# Minibinder variants against ribosomal RNA large subunit methyltransferase E

The target is ribosomal RNA large subunit methyltransferase E from Pseudomonadota.

Target sequence: MSTKAKSKKVNKAWLHDHINDPYVKLATREGYRARAAYKLKEIDESLGLVKPGQLVVDLGSTPGAWSQYLRRRMSPEGAAAGELNGTIIALDILPMEPIEGVTFLQGDFREAELLEQVLGVLAGRKADLVVSDMAPNLSGIHSADAARVAHLIELAIDFAQHHLKPEGALVAKLFHGSGYDELVKLFKANFRTVKPFKPKASRDKSSETFLVGMGLKAQETL

Starting binder sequence: MRRKKLTPEEIEEQLRQAAKDNDFNALQEVFRDFSNLDPAEQRRLAPAFLEAIKELRKNYDKFKDVDPEDADDKLASLQRFLARRLR

Predicted complex (target, then binder):
Amino acid sequence: MSTKAKSKKVNKAWLHDHINDPYVKLATREGYRARAAYKLKEIDESLGLVKPGQLVVDLGSTPGAWSQYLRRRMSPEGAAAGELNGTIIALDILPMEPIEGVTFLQGDFREAELLEQVLGVLAGRKADLVVSDMAPNLSGIHSADAARVAHLIELAIDFAQHHLKPEGALVAKLFHGSGYDELVKLFKANFRTVKPFKPKASRDKSSETFLVGMGLKAQETL
Amino acid sequence: MRRKKLTPEEIEEQLRQAAKDNDFNALQEVFRDFSNLDPAEQRRLAPAFLEAIKELRKNYDKFKDVDPEDADDKLASLQRFLARRLR
């Protein structure tokens, strides 16, 4: 079956590239659950977002690589366990293996039940930083994919409007293509500074990018 | 609520459809309904869930304009979670 042989060849080449990816090897060596940790690391090192003592919300946290990074950034000497100077609240619809000191709430960020649990853990505090890796994989149906991405980003911005400190930041994964410009406009409507960021750890062929919104605009709705 | 709750039979059908369509997002949506089932039903459906995950992982390179490795990392994590719960 020539079609089957071509499909297997393509799959093997892609798998080979993944296994030999230097960030995959580095993640394994450094104990990160996924290479995605280095995407957040690059953003943080560029913009100085994560500091000990912060309250950080990690949206779409599974398998936990971003929470692992945050945990180490807020630990003495970058330790993966032990003393933690800060608060990390991680959310995902999928289960996540525990990370010492990280509060994980499993649920759907679109549902009131999870938001109520998050509010309970916040206990009236506001976040210094919200990081979101919730963008789903694209299905190739442009209108459906754009709506899914837009909905998740709108939820993250709404969360930030209510629970992020005025000087805080939101990091969100987006994709170039249909609807991207509208989402950039939405970020600029809500944040004083908006910076796009393409990590070196992202695949060159991927349209993945990140937007970083810093400083909520003083447009009070109340 | 945007998504109506699914019966175990509907969950099984949506798992098959997500795998057929290479639709990781659909699989994540179905996991919410799966996680709300009682433990006996979760145990009964977990093999079907694992098969859907396996099929999606075989074809993750067919996603375009995304970092498919991030999706595969999530699928691997979910696969390990479900496999442990079967034991």
């Amino acid at each position: 079956m020539s079609t089957k042989a071509k499909s297997k060849k393509v799959n093997k080449a892609w798998l080979h590239d993944h296994i030999n990816d230097p960030y995959v090897k580095l993640a394994t060596r450094e104990g990160y659950r996924a290479r995605a940790a280095y995407k957040l690391k690059e953003i943080d090192e560029s913009l100085g977002l994560v500091k000990p003592g912060q309250l950080v919300v990690d949206l779409g946290s599974t398998p936990g690589a971003w929470s692992q990074y945050l945990r180490r950034r807020m630990s003495p000497e970058g330790a993966a366990a032990g003393e933690l100077n800060g608060t990390i609240i991680a959310l995902d619809i999928l289960p996540m293996e525990p990370i010492e000191g990280v509060t994980f709430l499993q649920g759907d960020f679109r549902e009131a039940e999870l938001l109520e649990q998050v509010l309970g853990v916040l206990a009236g505090r506001k976040a210094d930083l919200v990081v979101s890796d919730m963008a789903p994989n694209l299905s190739g149906i442009h209108s459906a994919d754009a709506a899914r991405v837009a909905h998740l980003i709108e939820l993250a911005i709404d969360f930030a409007q209510h629970h992020l400190k005025p000087e805080g930041a939101l990091v969100a994964k987006l994709f170039h293509g249909s609807g991207y410009d509208e989402l950039v406009k939405l970020f600029k409507a809500n944040f004083r500074t908006v910076k796009p960021f393409k990590p070196k750890a992202s695949r060159d062929k991927s349209s993945e990018t990140f937007l970083v919104g810093m400083g909520l605009k003083a447009q009070e709705t109340l | 609520m945007r998504r109506k709750k699914l019966t175990p039979e509907e969950i099984e059908e949506q798992l098959r459809q997500a795998a057929k369509d290479n639709d990781f997002n659909a699989l994540q949506e179905v996991f919410r309904d799966f996680s709300n089932l009682d433990p006996a039903e979760q145990r009964r459906l977990a093999p079907a869930f694992l098969e859907a995950i396996k099929e999606l992982r075989k074809n993750y390179d067919k996603f375009k304009d995304v970092d498919p490795e991030d999706a595969d990392d999530k699928l691997a994590s979910l696969q390990r979670f479900l496999a442990r719960r079967l034991r």

All structures here are computed, and every gain, loss or tie is an estimate rather than a measurement.

## F31Y

F31Y ranks higher than the starting design and becomes the baseline, the design on which the next change is made. In the binder's second helix, Phe31 rests against target Leu94 and Pro95, and Tyr31 does the same. Tyrosine keeps the aromatic ring that suits this nonpolar patch, but its hydroxyl finds no new target partner, so the contacts leave the gain unexplained.

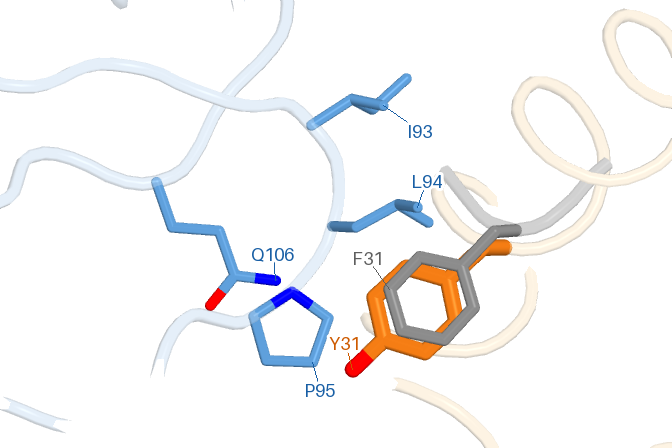
F31Y beside target Ile93, Leu94, Pro95 and Gln106, with the old side chain in gray, the new one in orange and target residues in blue. Throughout, dashed lines are the polar contacts of just the one model drawn; the text goes by what most predictions agree on, which may be fewer bonds.

## E29D

E29D is a better predicted binder and is carried forward. Glu29, also in the binder's second helix, forms a salt bridge with target Arg110 but lies close to the negatively charged target Asp108. The shorter Asp29 keeps the bridge and sits farther from that like charge, which may account for the improvement.

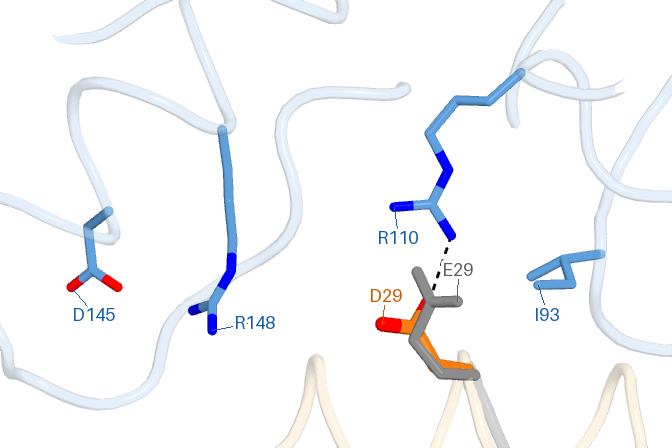
E29D with target Ile93, Arg110, Asp145 and Arg148.

## N25F/F63A

Together, N25F and F63A are expected to help, and both join the baseline. Asn25 in the binder's second helix touches target Pro136 and Arg148. Phe25 keeps those partners and extends to target Asp145 and Leu152. In the third helix, binder Phe63 only grazes target Leu138, and Ala63 has no lasting contact. Binder Asp67 also gives up its salt bridge with target Lys39 and settles against target Ser206.

A large ring spread over proline, leucine and an arginine side chain is a plausible source of the gain, although neither change is tested alone.

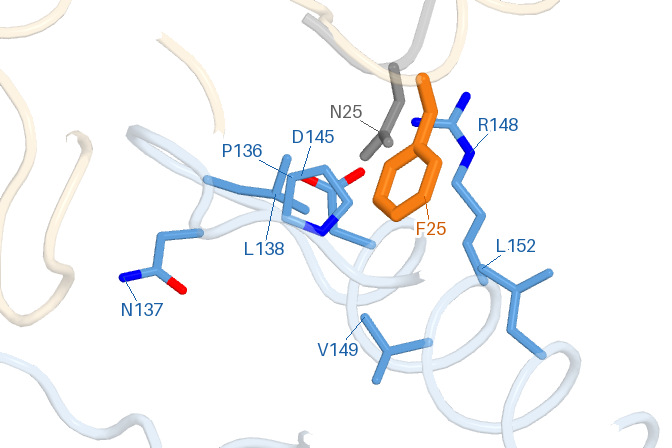
N25F among target Pro136, Asn137, Leu138, Asp145, Arg148, Val149 and Leu152.

## P68N/E69D

P68N/E69D ranks about level with the baseline and is not kept. Both positions lie early in the binder's fourth helix. Pro68 leans on target Trp14, whereas Asn68 lies against target Leu138. Asp69 retains the salt bridges that Glu69 makes with target Arg35 and Arg203, with its packing moving from the first arginine to the second. Either acid appears able to serve this positive patch.

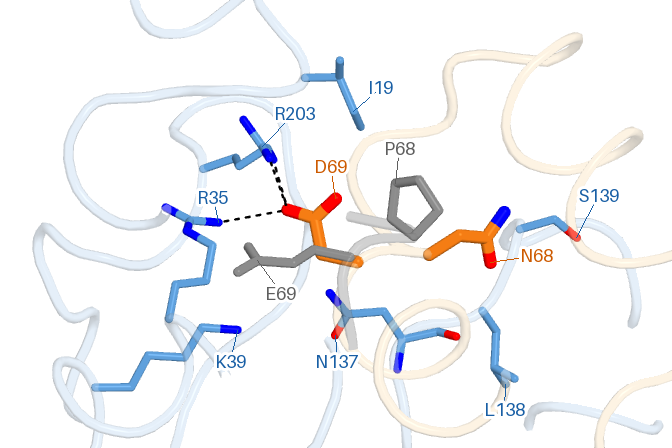
P68N/E69D with target Ile19, Arg35, Lys39, Asn137, Leu138, Ser139 and Arg203.

## V66P/P68N/S77N

With V66P/P68N/S77N, predicted binding is essentially unchanged, so the baseline stays. All three changes are in the binder's fourth helix. Val66 touches target Leu138 and Ser139, while Pro66 meets a different target loop at Arg203, Lys205 and Ser206. Asn68 trades the proline's contact with target Trp14 for hydrogen bonds to target Asn137 and the Leu138 backbone. Asn77 stays against target Pro63, as Ser77 does, and adds a hydrogen bond to the target Pro95 backbone.

The extra hydrogen bonds bring no net benefit, perhaps because polar groups must shed water to form them.

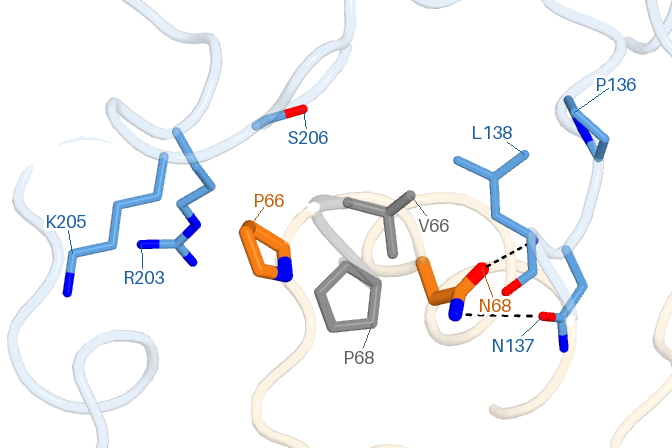
V66P/P68N, with the old binder laid onto the new pose, near target Pro136, Asn137, Leu138, Arg203, Lys205 and Ser206.

## Q28E/S77N

The pair Q28E/S77N is expected to hurt and is dropped. Gln28 in the binder's second helix lies against target Ile93 and Leu94. Glu28 does too, but brings a negative charge near target Asp92. Binder Asn77 again touches target Pro63 and bonds to the Pro95 backbone, while binder Lys74 loses its hydrogen bonds to the backbone of target Gly60 and Thr62.

Charge repulsion or the disturbed lysine could each contribute, and this variant cannot separate the two changes.

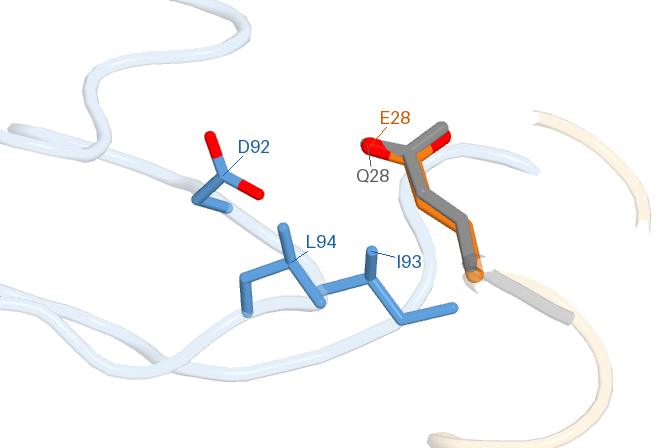
Q28E next to target Asp92, Ile93 and Leu94.

## P68Y/L78Q

P68Y/L78Q ranks far lower than the baseline, and neither change is retained. In the binder's fourth helix, Tyr68 loses the proline's contact with target Trp14 and finds no stable replacement. Farther along, Leu78 packs against target Pro95, but Gln78 only brushes target Leu94. The binder also shifts on the target.

Earlier variants give up the Trp14 contact at no net cost, so that loss is an unlikely explanation by itself. A polar amide facing a nonpolar patch may be responsible, as may the bulk of tyrosine.

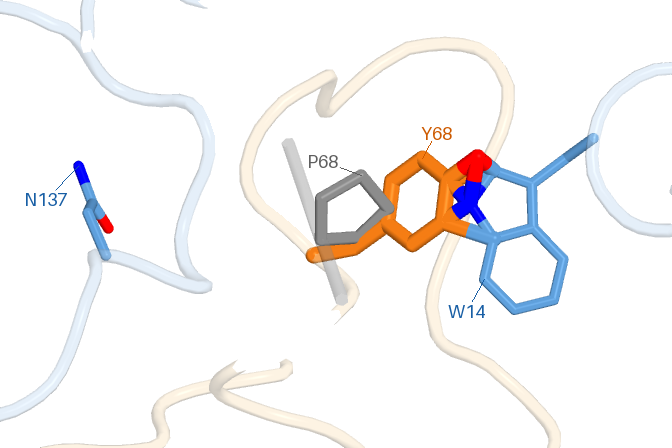
P68Y with target Trp14 and Asn137.

## K74E

K74E is a poorer predicted binder and is set aside. From the binder's fourth helix, Lys74 forms a salt bridge with target Asp92, donates hydrogen bonds to the backbone of target Gly60 and Thr62, and packs against target Leu94. Glu74 makes only faint contact with target Thr62 and Pro63. The binder moves, and its Glu69 loses the salt bridge to target Arg35.

An acid and backbone carbonyls are natural partners for a lysine's positive tip, and a carboxylate cannot fill that role. As a lone change, this ties the loss directly to position 74.

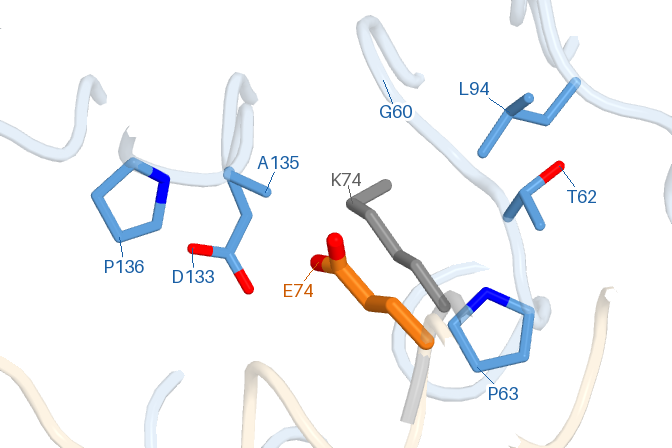
K74E among target Gly60, Thr62, Pro63, Leu94, Asp133, Ala135 and Pro136.

## K64T/K74F

Combining K64T with K74F is expected to hurt badly, and the baseline is unchanged. In the loop before the binder's fourth helix, Lys64 has no persistent target contact and Thr64 just reaches target Leu138. Binder Phe74 packs against target Thr62 and Leu94, but lacks the lysine's salt bridge and backbone hydrogen bonds. Nonpolar packing seems a poor substitute at this polar site, though Thr64 may share the blame.

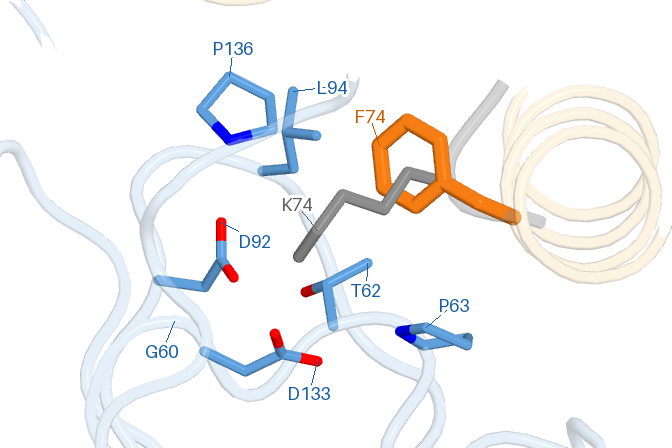
K74F with target Gly60, Thr62, Pro63, Asp92, Leu94, Asp133 and Pro136.

## D23Q/R32K/K74N

D23Q/R32K/K74N ranks lower and is not adopted. Asp23, in the loop before the binder's second helix, pairs with target Arg148 while lying near target Asp145. Gln23 loses both the attraction and the repulsion, and scarcely touches target Asn137. Binder Lys32 keeps the arginine's packing on target Ile93 and its bridge to Asp108, and also pairs with target Glu111. Binder Asn74 only skims target Thr62 and Pro63. The binder shifts, and its Phe25 leaves target Pro136 and Arg148.

The result fits the other replacements of Lys74, since asparagine is short and uncharged, but the three effects cannot be separated.

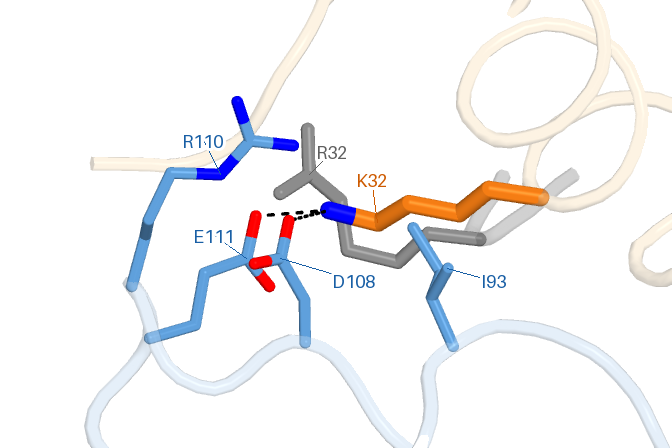
R32K with target Ile93, Asp108, Arg110 and Glu111.

## P68L/E69D

P68L/E69D is expected neither to help nor to hurt, and is left out. Binder Leu68 rests on target Ser139 in place of the proline's partner, Trp14. Binder Asp69 keeps the salt bridge to target Arg203 but loses the one to Arg35, while binder Asp67 gains a hydrogen bond to the target Ser207 backbone. This end of the fourth helix appears to tolerate some exchange of partners.

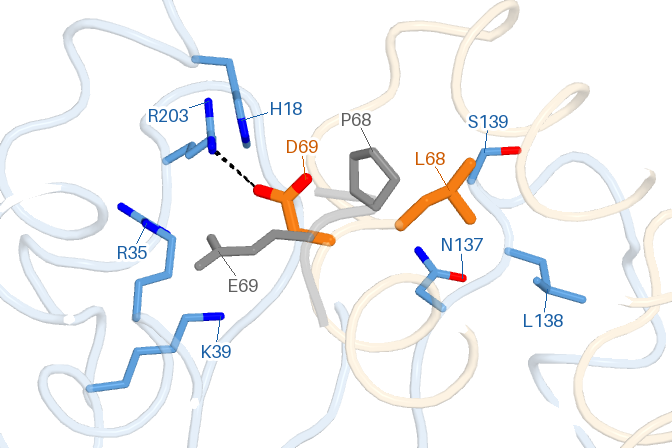
P68L/E69D with target His18, Arg35, Lys39, Asn137, Leu138, Ser139 and Arg203.

## K64G/V66P/P68N

K64G/V66P/P68N ranks higher, and all three changes enter the baseline. Binder Gly64, like the lysine it replaces, has no regular target contact. Binder Pro66 again exchanges the valine's partners, target Leu138 and Ser139, for Arg203, Lys205 and Ser206. Binder Asn68 leaves target Trp14 and hydrogen-bonds to Asn137. Between them, binder Asp67 gains packing on target Phe175 and a bond to the Ser207 backbone.

Proline suits the start of a helix, and glycine may let the preceding loop adjust. However, V66P/P68N is neutral alongside S77N, so the difference could come from adding Gly64, keeping Ser77, or both.

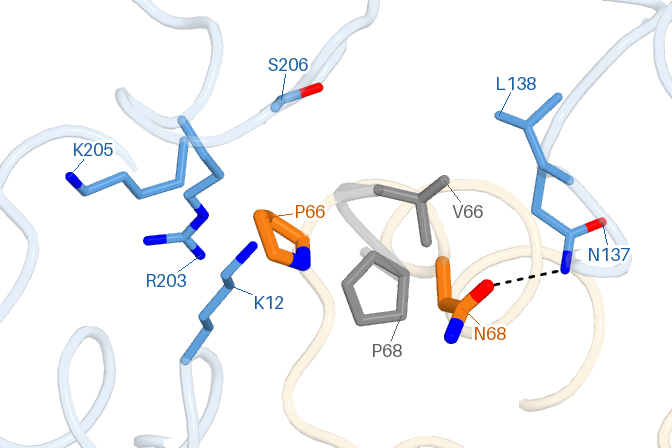
V66P/P68N, with the old binder laid onto the new pose, beside target Lys12, Asn137, Leu138, Arg203, Lys205 and Ser206.

## R2M

R2M ranks about the same and is not carried forward. Position 2 lies in the binder's N-terminal loop, where neither arginine nor methionine holds a contact with the target. That probably explains why removing the charge matters so little.

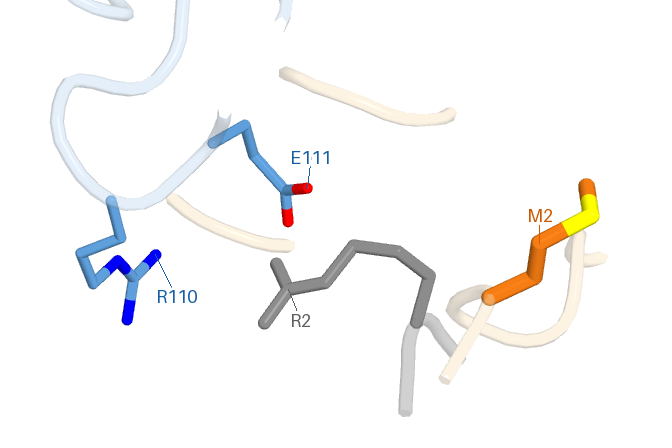
R2M with target Arg110 and Glu111.

## K62E/D65N

Predicted binding holds steady with K62E/D65N, and the baseline stands. Lys62 in the binder's third helix has no sustained target contact, and Glu62 only brushes target Asn11. In the following binder loop, neither Asp65 nor Asn65 engages the target. Both positions seem too peripheral for their charges to count for much.

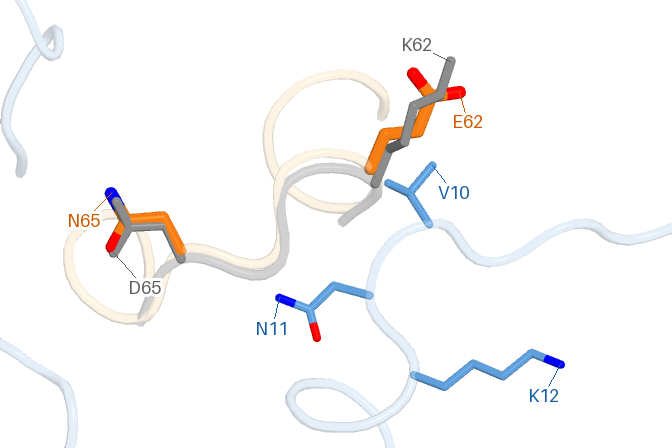
K62E/D65N with target Val10, Asn11 and Lys12.

## Q28E/D65N

Q28E/D65N is neither a better nor a poorer predicted binder, so it is not kept. Binder Glu28 preserves the glutamine's packing on target Ile93 and Leu94 and again sits near target Asp92. Binder position 65 remains out of contact.

That like charge is apparently tolerable here. This casts some suspicion on S77N in the earlier Q28E/S77N loss, although the baseline also differs between the two variants.

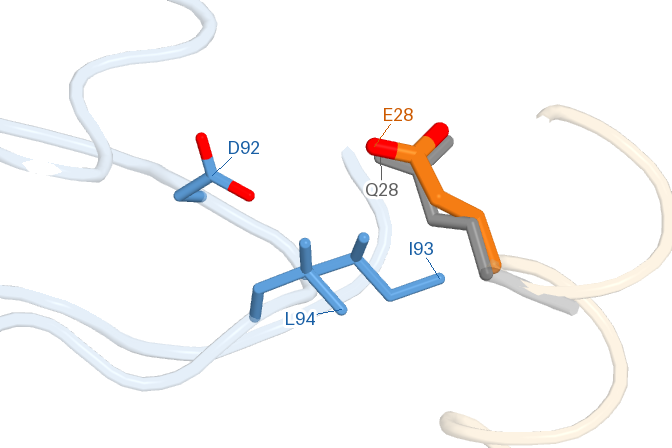
Q28E beside target Asp92, Ile93 and Leu94.

## Final design

The best design carries N25F/E29D/F31Y/F63A/K64G/V66P/P68N. It ranks far higher than the start, and its interface is predicted with confidence.

Final binder sequence: MRRKKLTPEEIEEQLRQAAKDNDFFALQDVYRDFSNLDPAEQRRLAPAFLEAIKELRKNYDKAGDPDNEDADDKLASLQRFLARRLR

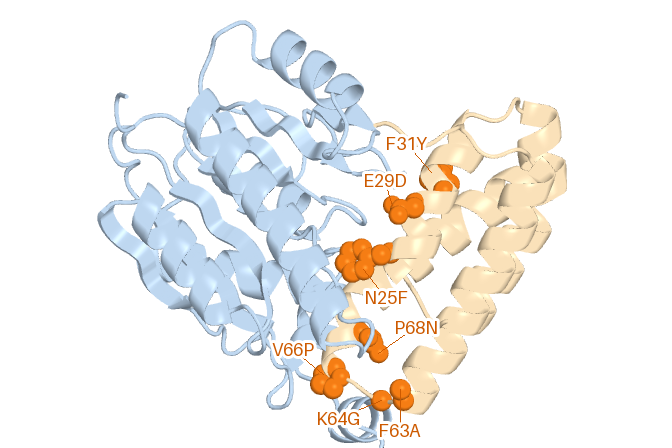
The whole final complex, with the target in pale blue, the binder in pale orange and side chains that differ from the start as orange spheres.

## What the target wants from a binder

The predictions favor an interface carried by the binder's second and fourth helices. The clearest preference is for lysine at binder position 74, reaching target Asp92 and the Gly60 and Thr62 backbone. Every variant with an acidic, aromatic or short polar residue there ranks lower.

Binder Phe24, Tyr31, Leu78 and Phe81 cover target Leu94 and Pro95, and Phe25 covers target Pro136 and Leu152. Large nonpolar or aromatic side chains appear to suit these sites, with tyrosine preferred over phenylalanine at 31.

Complementary charges surround this packing. Binder Asp23 pairs with target Arg148, Asp29 with Arg110, Arg32 with Asp108 and Glu111, and Arg84 with Glu97. The shorter acid is favored at 29. Binder Glu69 and Asp70 together face target Arg35, Lys39, Lys173 and Arg203.

At the start of the fourth helix, the models favor binder Gly64, Pro66 and Asn68 as a set, with Asp67 bonding to target Ser206 and Ser207. Binder positions 2, 62 and 65 show little preference among the changes tried. The predictions argue against replacing Lys74 or combining Tyr68 with Gln78, and more tentatively against asparagine at 77.